# Side-chain changes in a nanobody directed at an OmpR/PhoB-type domain

The target is an OmpR/PhoB-type domain-containing protein from Bacteroidota.

Target sequence: MNMQTEFKIGDYVFDFRKRTLTYGGETRKLTTREAELLLIFCENMGELVERSFILKKLWGYDDFFNARSMDVFITKLRKYLGQDENVQLCNVRGKGYKLVTDKSC

Starting nanobody, numbered sequentially rather than by an antibody scheme: EVQLVESGGGLVQPGGSLRLSCAASGFEFFLYGMSWVRQAPGKGLEWIGRIGILSPIKYNPSLQSLVTISRDNSKNTLYLQMNSLRAEDTATYYCARRDNYTSALAYWGQGTTVTVSS

In silico complex, binder last:
Amino acid sequence: MNMQTEFKIGDYVFDFRKRTLTYGGETRKLTTREAELLLIFCENMGELVERSFILKKLWGYDDFFNARSMDVFITKLRKYLGQDENVQLCNVRGKGYKLVTDKSC
Amino acid sequence: EVQLVESGGGLVQPGGSLRLSCAASGFEFFLYGMSWVRQAPGKGLEWIGRIGILSPIKYNPSLQSLVTISRDNSKNTLYLQMNSLRAEDTATYYCARRDNYTSALAYWGQGTTVTVSS
């Protein structure tokens, strides 16, 4: 019996294999980096993910230029997830980010 | 068709080390998070930790100094390294696959038994 390979993010459905994010029947195709970043947050829903971990994992090393590049992707994900008011990608000051589905930022 | 088969259990002396394996088949292993859970005789389930697709490995804080989880996607195998074993680590050790949608542990192996005894 196959289990569903999709992730639930509030009312969104994220399919990492297809790199798609669906809300209300509308589907957005994600870039590889957008999907990888969102996956890390989905696997740690409600928990802190440190900036340095993400940078080392997806960019190879933690430096100023990679950090700025990551910030662009964080901004994009916040925009993409904006249709569900309960879904928030929070800053955890000085440490990293946390994805929640209950407005608990 | 989803199958998880743990191995590597047995008798080990206190202070010893042991590596358990979990062979996975019937699904695309690299697309799923995996967990280790144990059950001591007469006790409830105790979560050991999890390893994701890309995310940080997370451990039960009470066991973090004793265990290391790893995976080899090319071999469809999950590993649990245990060190400095004590009598209270005697248990059946299970691997389980996480349901990506619900986050529940939906599929379990049959377990492998570790006995820590002089």

Every structure and every effect on binding described here is predicted by computation, not measured.

## 1. Design p.Leu54Asp with p.Arg97Leu

With p.Leu54Asp and p.Arg97Leu, the nanobody is predicted to bind much more weakly than the starting design, which remains the current lead. Leu54, in the binder's CDR2 loop, originally rests against target helix residues Glu36, Leu39, Ile40 and Lys57, while Arg97 in CDR3 has no lasting target contact. The mutant cannot be placed reliably, so its contacts are unknown. A carboxylate probably suits this partly hydrophobic patch poorly, although the change at 97 may also disturb the nanobody.

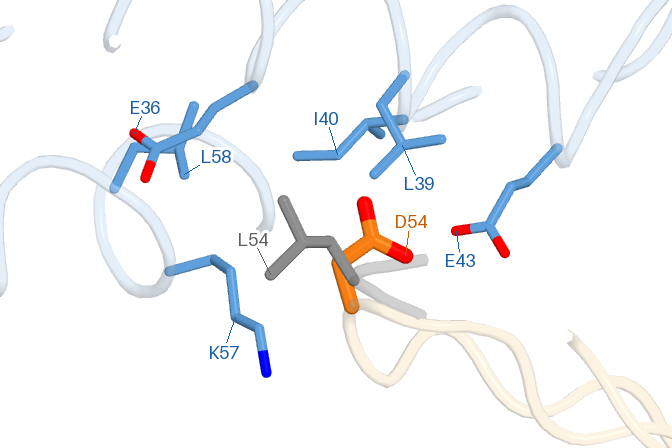
The p.Leu54Asp variant laid onto the starting pose near target Leu39, Ile40 and Lys57, with the old side chain gray, the new one orange and target residues blue. Only one of the repeated predictions is pictured each time, with dashes for its possible hydrogen bonds; a bond that most other predictions lack is treated as absent in the text.

## 2. Design p.Gly52Ala with p.Ser103Tyr

Combining p.Gly52Ala and p.Ser103Tyr gives what is expected to be a stronger binder, and both mutations are carried forward. In CDR3, Ser103 has no steady partner, whereas Tyr103 reaches target Phe7 and Met45 and hydrogen-bonds to the backbone of target Lys8. Binder position 52 only grazes target Glu43, before and after. The aromatic ring covering nonpolar surface is the likelier source of the gain, though neither mutation is tested alone.

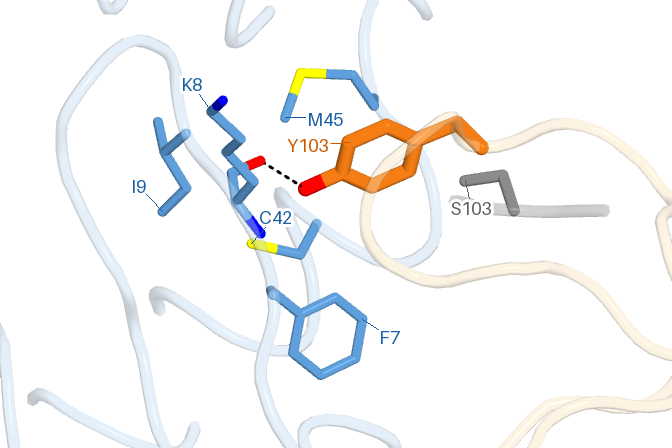
The p.Ser103Tyr mutation beside target Phe7, Lys8, Cys42 and Met45.

## 3. Design p.Arg98Asn with p.Asn100Met

The CDR3 mutations p.Arg98Asn and p.Asn100Met yield a design predicted to bind far more weakly than the current lead. Binder Arg98 donates hydrogen bonds to the backbone of target Cys42 and Glu43, near a helix end; the shorter Asn98 makes no stable contact. Binder Met100 lies against target Thr5 and Phe7 but lacks the bonds Asn100 makes to the backbone of target Gln4 and Lys8. Either loss could account for the result.

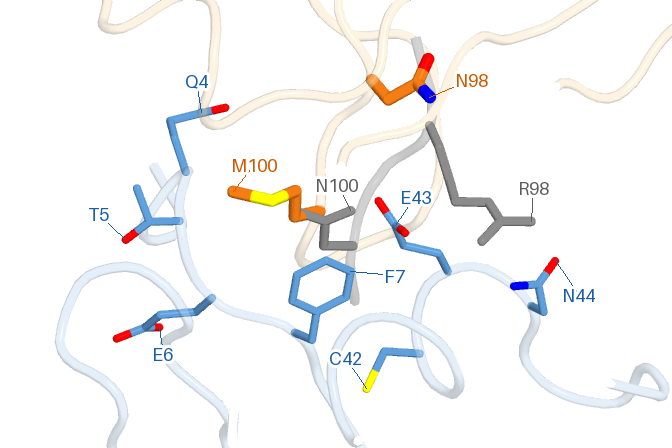
Mutations p.Arg98Asn and p.Asn100Met with target Thr5, Phe7, Cys42 and Glu43.

## 4. Design p.Leu31Glu with p.Ser55Glu

A much weaker binder is expected from p.Leu31Glu with p.Ser55Glu, and neither is kept. In CDR1, Leu31 only brushes target Thr5 and Arg17; Glu31 forms a salt bridge with Arg17, but binder Glu28 loses its own. Binder Ser55 hydrogen-bonds to target Glu43 and Asn44, whereas Glu55 keeps Asn44, meets target Phe53 and lets go of Glu43. The pair appears to swap salt bridges while sacrificing a close polar fit.

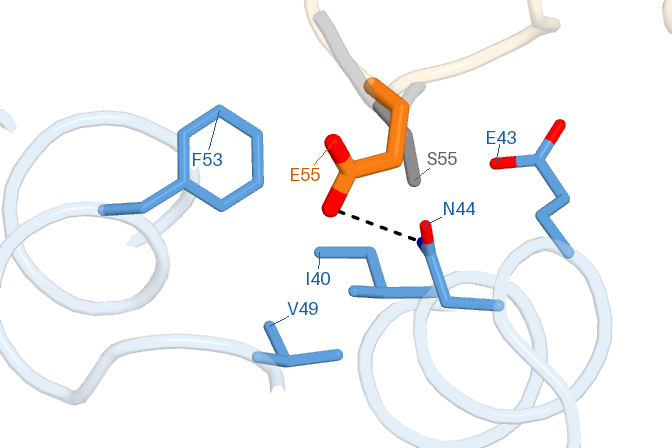
Binder mutation p.Ser55Glu among target Glu43, Asn44 and Phe53.

## 5. Design p.Gly26Tyr with p.Ala52Asp

Predicted binding is essentially unchanged by p.Gly26Tyr and p.Ala52Asp, so the current lead stands. Binder Gly26 skims target Gln4, and Tyr26 finds no consistent partner. Binder Asp52 presses closer to target Glu43 than alanine does, bringing like charges together. That would ordinarily be unfavorable, and the contacts do not clearly explain why it is tolerated.

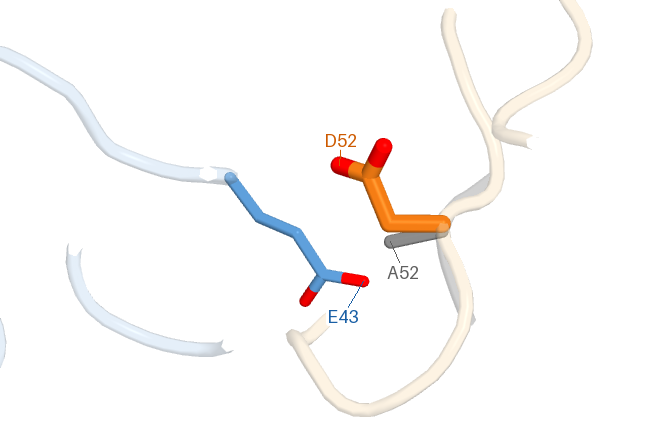
The p.Ala52Asp mutation next to target Glu43.

## 6. Design p.Glu28Val with p.Ile53Leu

The design carrying p.Glu28Val and p.Ile53Leu is predicted to bind more tightly and becomes the current lead. Binder position 28 exchanges its salt bridge with target Arg17 for a backbone hydrogen bond to target Gln4. Binder position 53 shifts its packing from target Leu39 to Phe16, keeping its backbone bond to Glu43. Elsewhere, binder Phe30 meets Arg17 and binder Arg50 pairs with target Glu47. The gain may come from either mutation or from this wider settling.

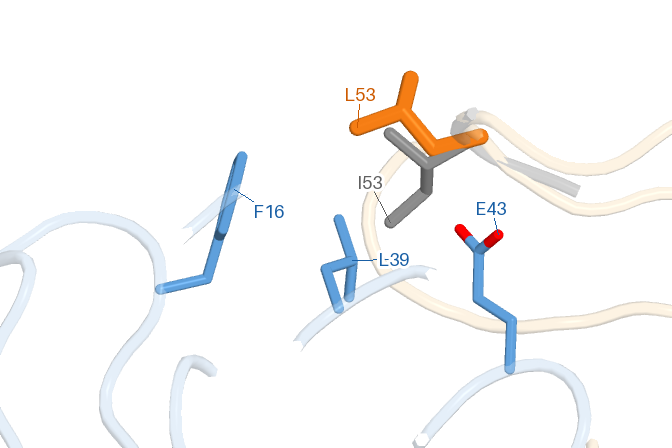
Mutation p.Ile53Leu with target Phe16, Leu39 and Glu43.

## 7. Design p.Leu31Trp

On its own, p.Leu31Trp is expected to make a weaker binder, and leucine is retained. Binder Leu31 now sits against target Thr5 and Phe16. Tryptophan keeps these partners and adds target Arg17, but binder Phe30 loses Arg17 and binder Arg50 loses its salt bridge to target Glu47. The bulky indole seems to gain contact at the expense of the fit elsewhere.

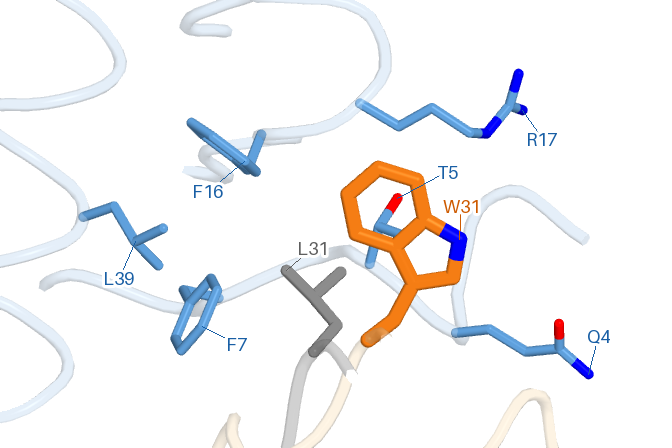
The p.Leu31Trp mutation against target Thr5, Phe16 and Arg17.

## 8. Design p.Ser55Ala with p.Arg98Ala

After p.Ser55Ala and p.Arg98Ala, the nanobody is predicted to bind much more weakly than the current lead. Binder Ala55 preserves the backbone bond and packing with target Glu43, but has no hydroxyl to offer Glu43 or Asn44. Binder Ala98 loses the arginine's bond to the Glu43 backbone. Removing these polar groups probably loosens the hold on the helix end, although their separate shares are unknown.

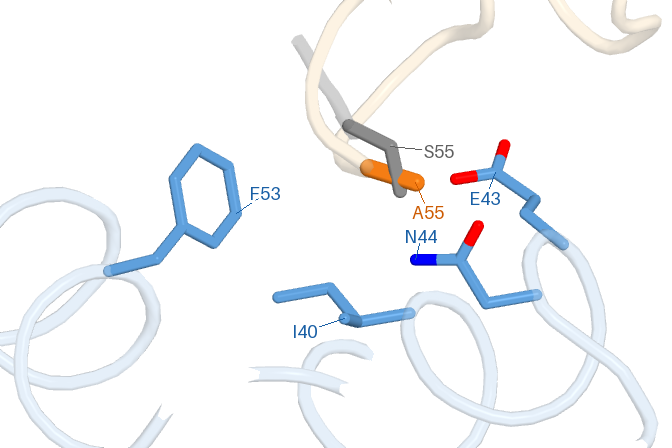
Mutation p.Ser55Ala beside target Glu43 and Asn44.

## 9. Design p.Gly33Val

The single mutation p.Gly33Val produces a design predicted to bind more tightly, which takes over as the current lead. Gly33 in CDR1 has no persistent target contact, whereas valine leans against target Glu43, with no other contact changes evident. The small branched side chain plausibly fills empty space beside a residue that CDR2 and CDR3 already hold. Replacing glycine may also stiffen the loop.

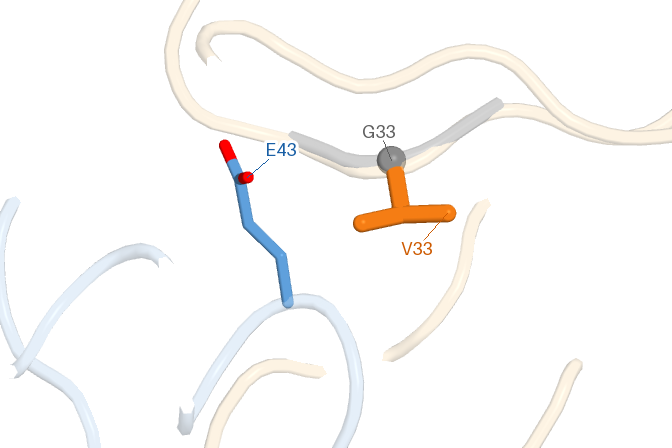
Binder mutation p.Gly33Val alongside target Glu43.

## 10. Design p.Leu54Val with p.Arg98Tyr

Together, p.Leu54Val and p.Arg98Tyr are expected to give a far weaker binder and are discarded. Binder Val54 retains target Leu39, Ile40 and Lys57 but no longer reaches Glu36. Binder Tyr98 reproduces neither the arginine's packing nor its bonds to the backbone of target Cys42 and Glu43. Arg98 has now been replaced in several poor designs, which suggests that it matters, though always alongside another mutation.

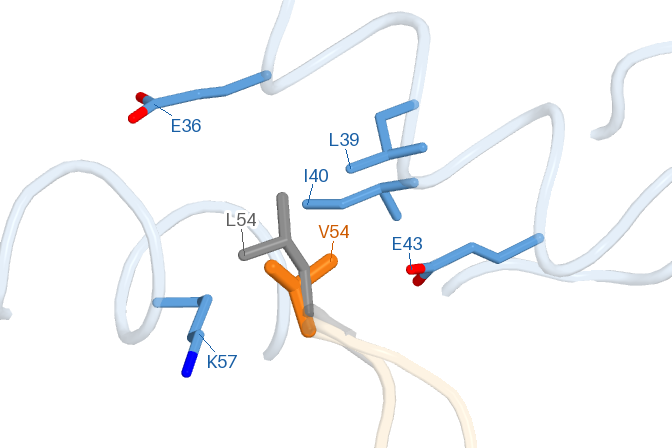
The p.Leu54Val mutation amid target Glu36, Leu39, Ile40 and Lys57.

## 11. Design p.Arg50His

With p.Arg50His, the nanobody is predicted to bind about as tightly as the current lead, which keeps arginine. Binder Arg50 hydrogen-bonds to target Asn44 and forms a salt bridge with target Glu47; histidine maintains neither. These interactions apparently add little, perhaps because exposed polar groups are nearly as well satisfied by water.

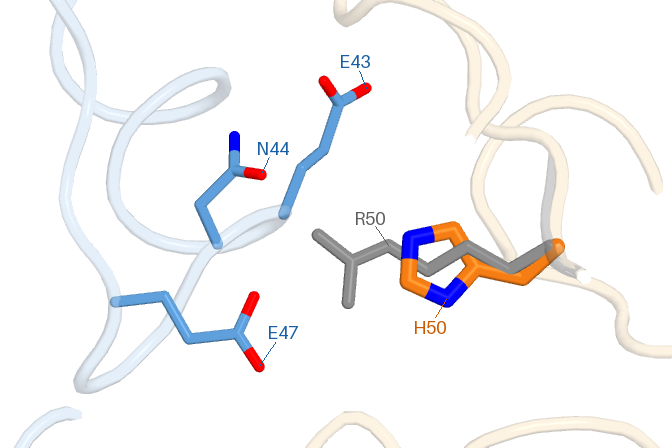
Mutation p.Arg50His near target Glu43, Asn44 and Glu47.

## 12. Design p.Tyr101Thr

The p.Tyr101Thr design is expected to be neither a stronger nor a weaker binder, and is not adopted. Binder Tyr101 lies across target strand residues Glu6 and Lys8 and hydrogen-bonds to Glu6. Threonine touches only Lys8, so the ring and its hydrogen bond appear dispensable.

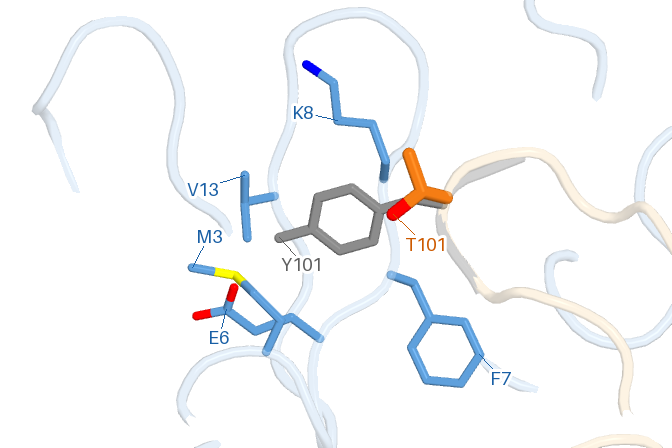
The p.Tyr101Thr mutation beside target Glu6 and Lys8.

## 13. Design p.Ala52Tyr with p.Pro56Tyr

Much weaker binding is predicted for p.Ala52Tyr with p.Pro56Tyr, leaving the current lead in place. Beforehand, binder Ala52 fits against target Glu43 and binder Pro56 against target Phe53. No dependable arrangement emerges for the mutant complex. Large rings could crowd CDR2, or losing proline could alter its turn, but both explanations are conjecture.

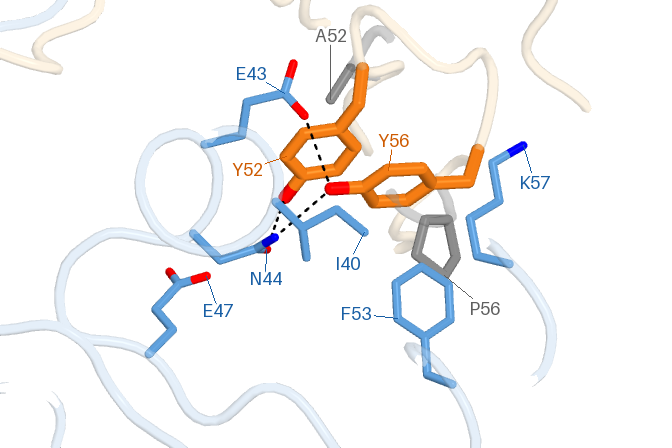
Mutations p.Ala52Tyr and p.Pro56Tyr with target Glu43, Asn44 and Phe53.

## 14. Design p.Asn100Phe

The nanobody bearing p.Asn100Phe is predicted to bind more weakly, so asparagine stays. Like Asn100, binder Phe100 contacts target Phe7 and bonds backbone to backbone with target Lys8, and it adds packing against Gln4 and Lys8. However, binder Tyr101 loses target Glu6 and binder Arg50 loses target Glu47. Those contacts look expendable in designs 11 and 12, so they explain little; the rigid ring may simply fit awkwardly.

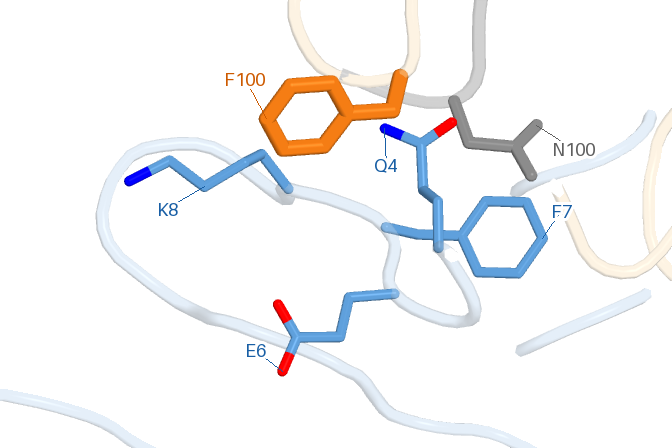
Mutation p.Asn100Phe against target Gln4, Phe7 and Lys8.

## 15. Design p.Tyr101Ser with p.Tyr103Asn

Pairing p.Tyr101Ser with p.Tyr103Asn is expected to give a much weaker binder than the current lead. Binder Ser101 keeps only target Lys8, as the tolerated threonine does. Binder Tyr103 covers target Lys8, Cys42 and Met45 and bonds to the Lys8 backbone, whereas Asn103 engages only Met45, through packing and a bond to its backbone. Binder Asn100 also loses target Phe7. Position 103 is the likelier cause, though serine may contribute.

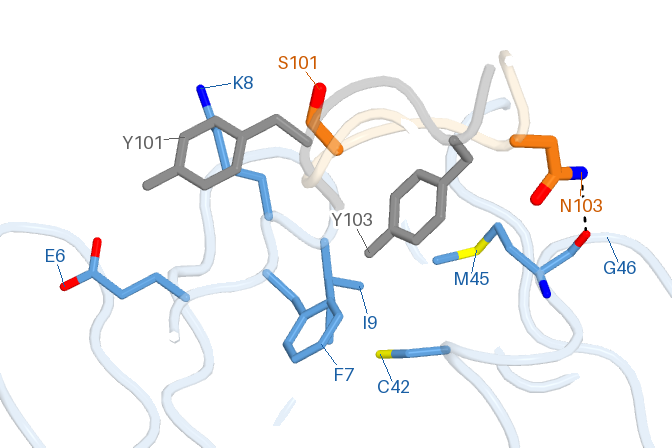
Mutations p.Tyr101Ser and p.Tyr103Asn near target Glu6, Lys8, Cys42 and Met45.

## 16. Design p.Asn100Gln with p.Tyr101Ile

Mutations p.Asn100Gln and p.Tyr101Ile leave predicted binding level with the current lead and are not carried forward. Binder Gln100 preserves the packing with target Phe7 and the backbone pairing with Lys8, adding a bond to the Glu6 backbone. Binder Ile101 gives up target Glu6 and rests on Met3 and Lys8. A slightly longer amide appears compatible with this strand.

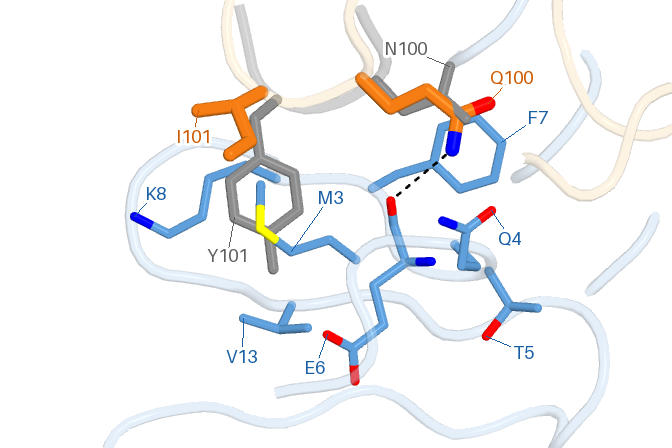
Mutations p.Asn100Gln and p.Tyr101Ile along target Met3, Glu6, Phe7 and Lys8.

## 17. Design p.Asn100His with p.Tyr103Asn

The combination of p.Asn100His and p.Tyr103Asn is predicted to bind more weakly than the current lead. Binder His100 keeps target Phe7 and Lys8 and bonds to the Glu6 backbone, just as the tolerated glutamine does. Binder Asn103 retains target Met45 but loses Lys8 and Cys42. This again points toward the missing tyrosine, without isolating it.

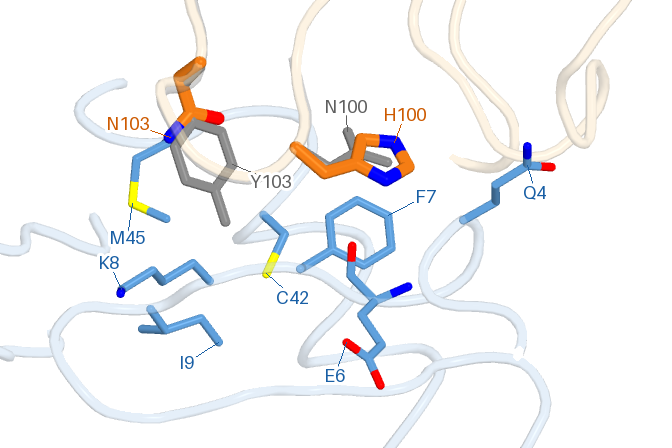
Mutations p.Asn100His and p.Tyr103Asn with target Phe7, Lys8, Cys42 and Met45.

## 18. Design p.Phe30Arg with p.Tyr101Val

A binder of similar strength is expected from p.Phe30Arg and p.Tyr101Val, and the current lead is unchanged. Binder Phe30 is by now only marginally in contact with target Arg17, and Arg30 puts a like charge nearby, perhaps tolerated because both side chains are flexible. Binder Val101 keeps target Lys8 and loses Glu6, as the other replacements there do.

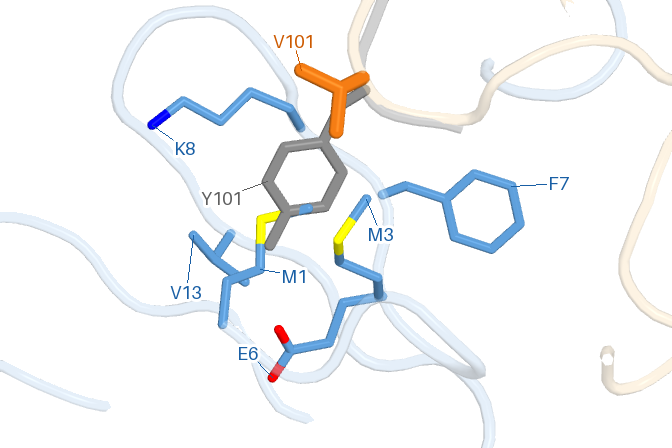
The p.Tyr101Val mutation near target Met3, Glu6 and Lys8.

## The resulting nanobody and the target's preferences

The best overall is design 9, which carries p.Glu28Val, p.Gly33Val, p.Gly52Ala, p.Ile53Leu and p.Ser103Tyr. It is predicted to bind far more tightly than the starting nanobody, and its interface is modelled with confidence.

Final sequence: EVQLVESGGGLVQPGGSLRLSCAASGFVFFLYVMSWVRQAPGKGLEWIGRIALLSPIKYNPSLQSLVTISRDNSKNTLYLQMNSLRAEDTATYYCARRDNYTYALAYWGQGTTVTVSS

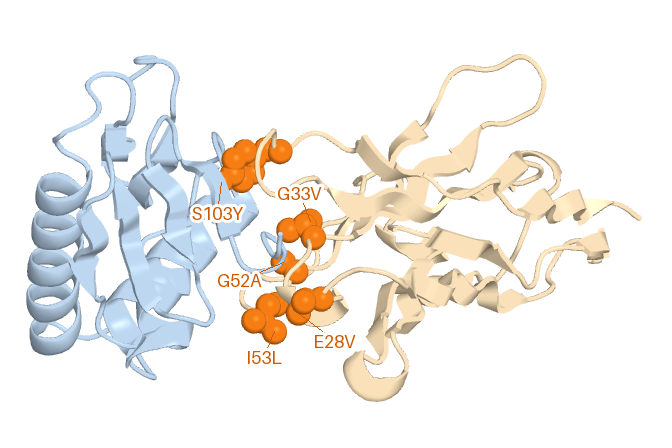
The whole final complex, with the target pale blue, the binder pale orange and side chains that differ from the start as orange spheres.

The predictions favor a binder that surrounds the target's helix end at Cys42, Glu43 and Asn44. On the binder, this means a long hydrogen-bond donor, arginine, at 98, a small hydroxyl at 55, backbone bonds from 53 and 54, and compact packing from Val33 and Ala52. Binder Leu54 covers target Leu39 and Ile40, and binder Pro56 meets target Phe53. Of these preferences, only valine at 33 is isolated by a single mutation.

Toward the target's N-terminal strand, the predictions favor tyrosine at binder position 103, spanning target Lys8, Cys42 and Met45, and an amide side chain at 100, whose backbone pairs with Lys8. Aliphatic residues at binder positions 28 and 31 suit the surface around target Gln4, Thr5 and Phe16. Binder position 101 accepts threonine, isoleucine or valine, and the salt bridges from 28 and 50 appear optional.

The predictions disfavor large aromatic rings at binder positions 31 and 100. On the less direct evidence of paired mutations, they also disfavor acidic residues at 54 and 55, tyrosines together at 52 and 56, and the loss of Ser55, Arg98 or Tyr103.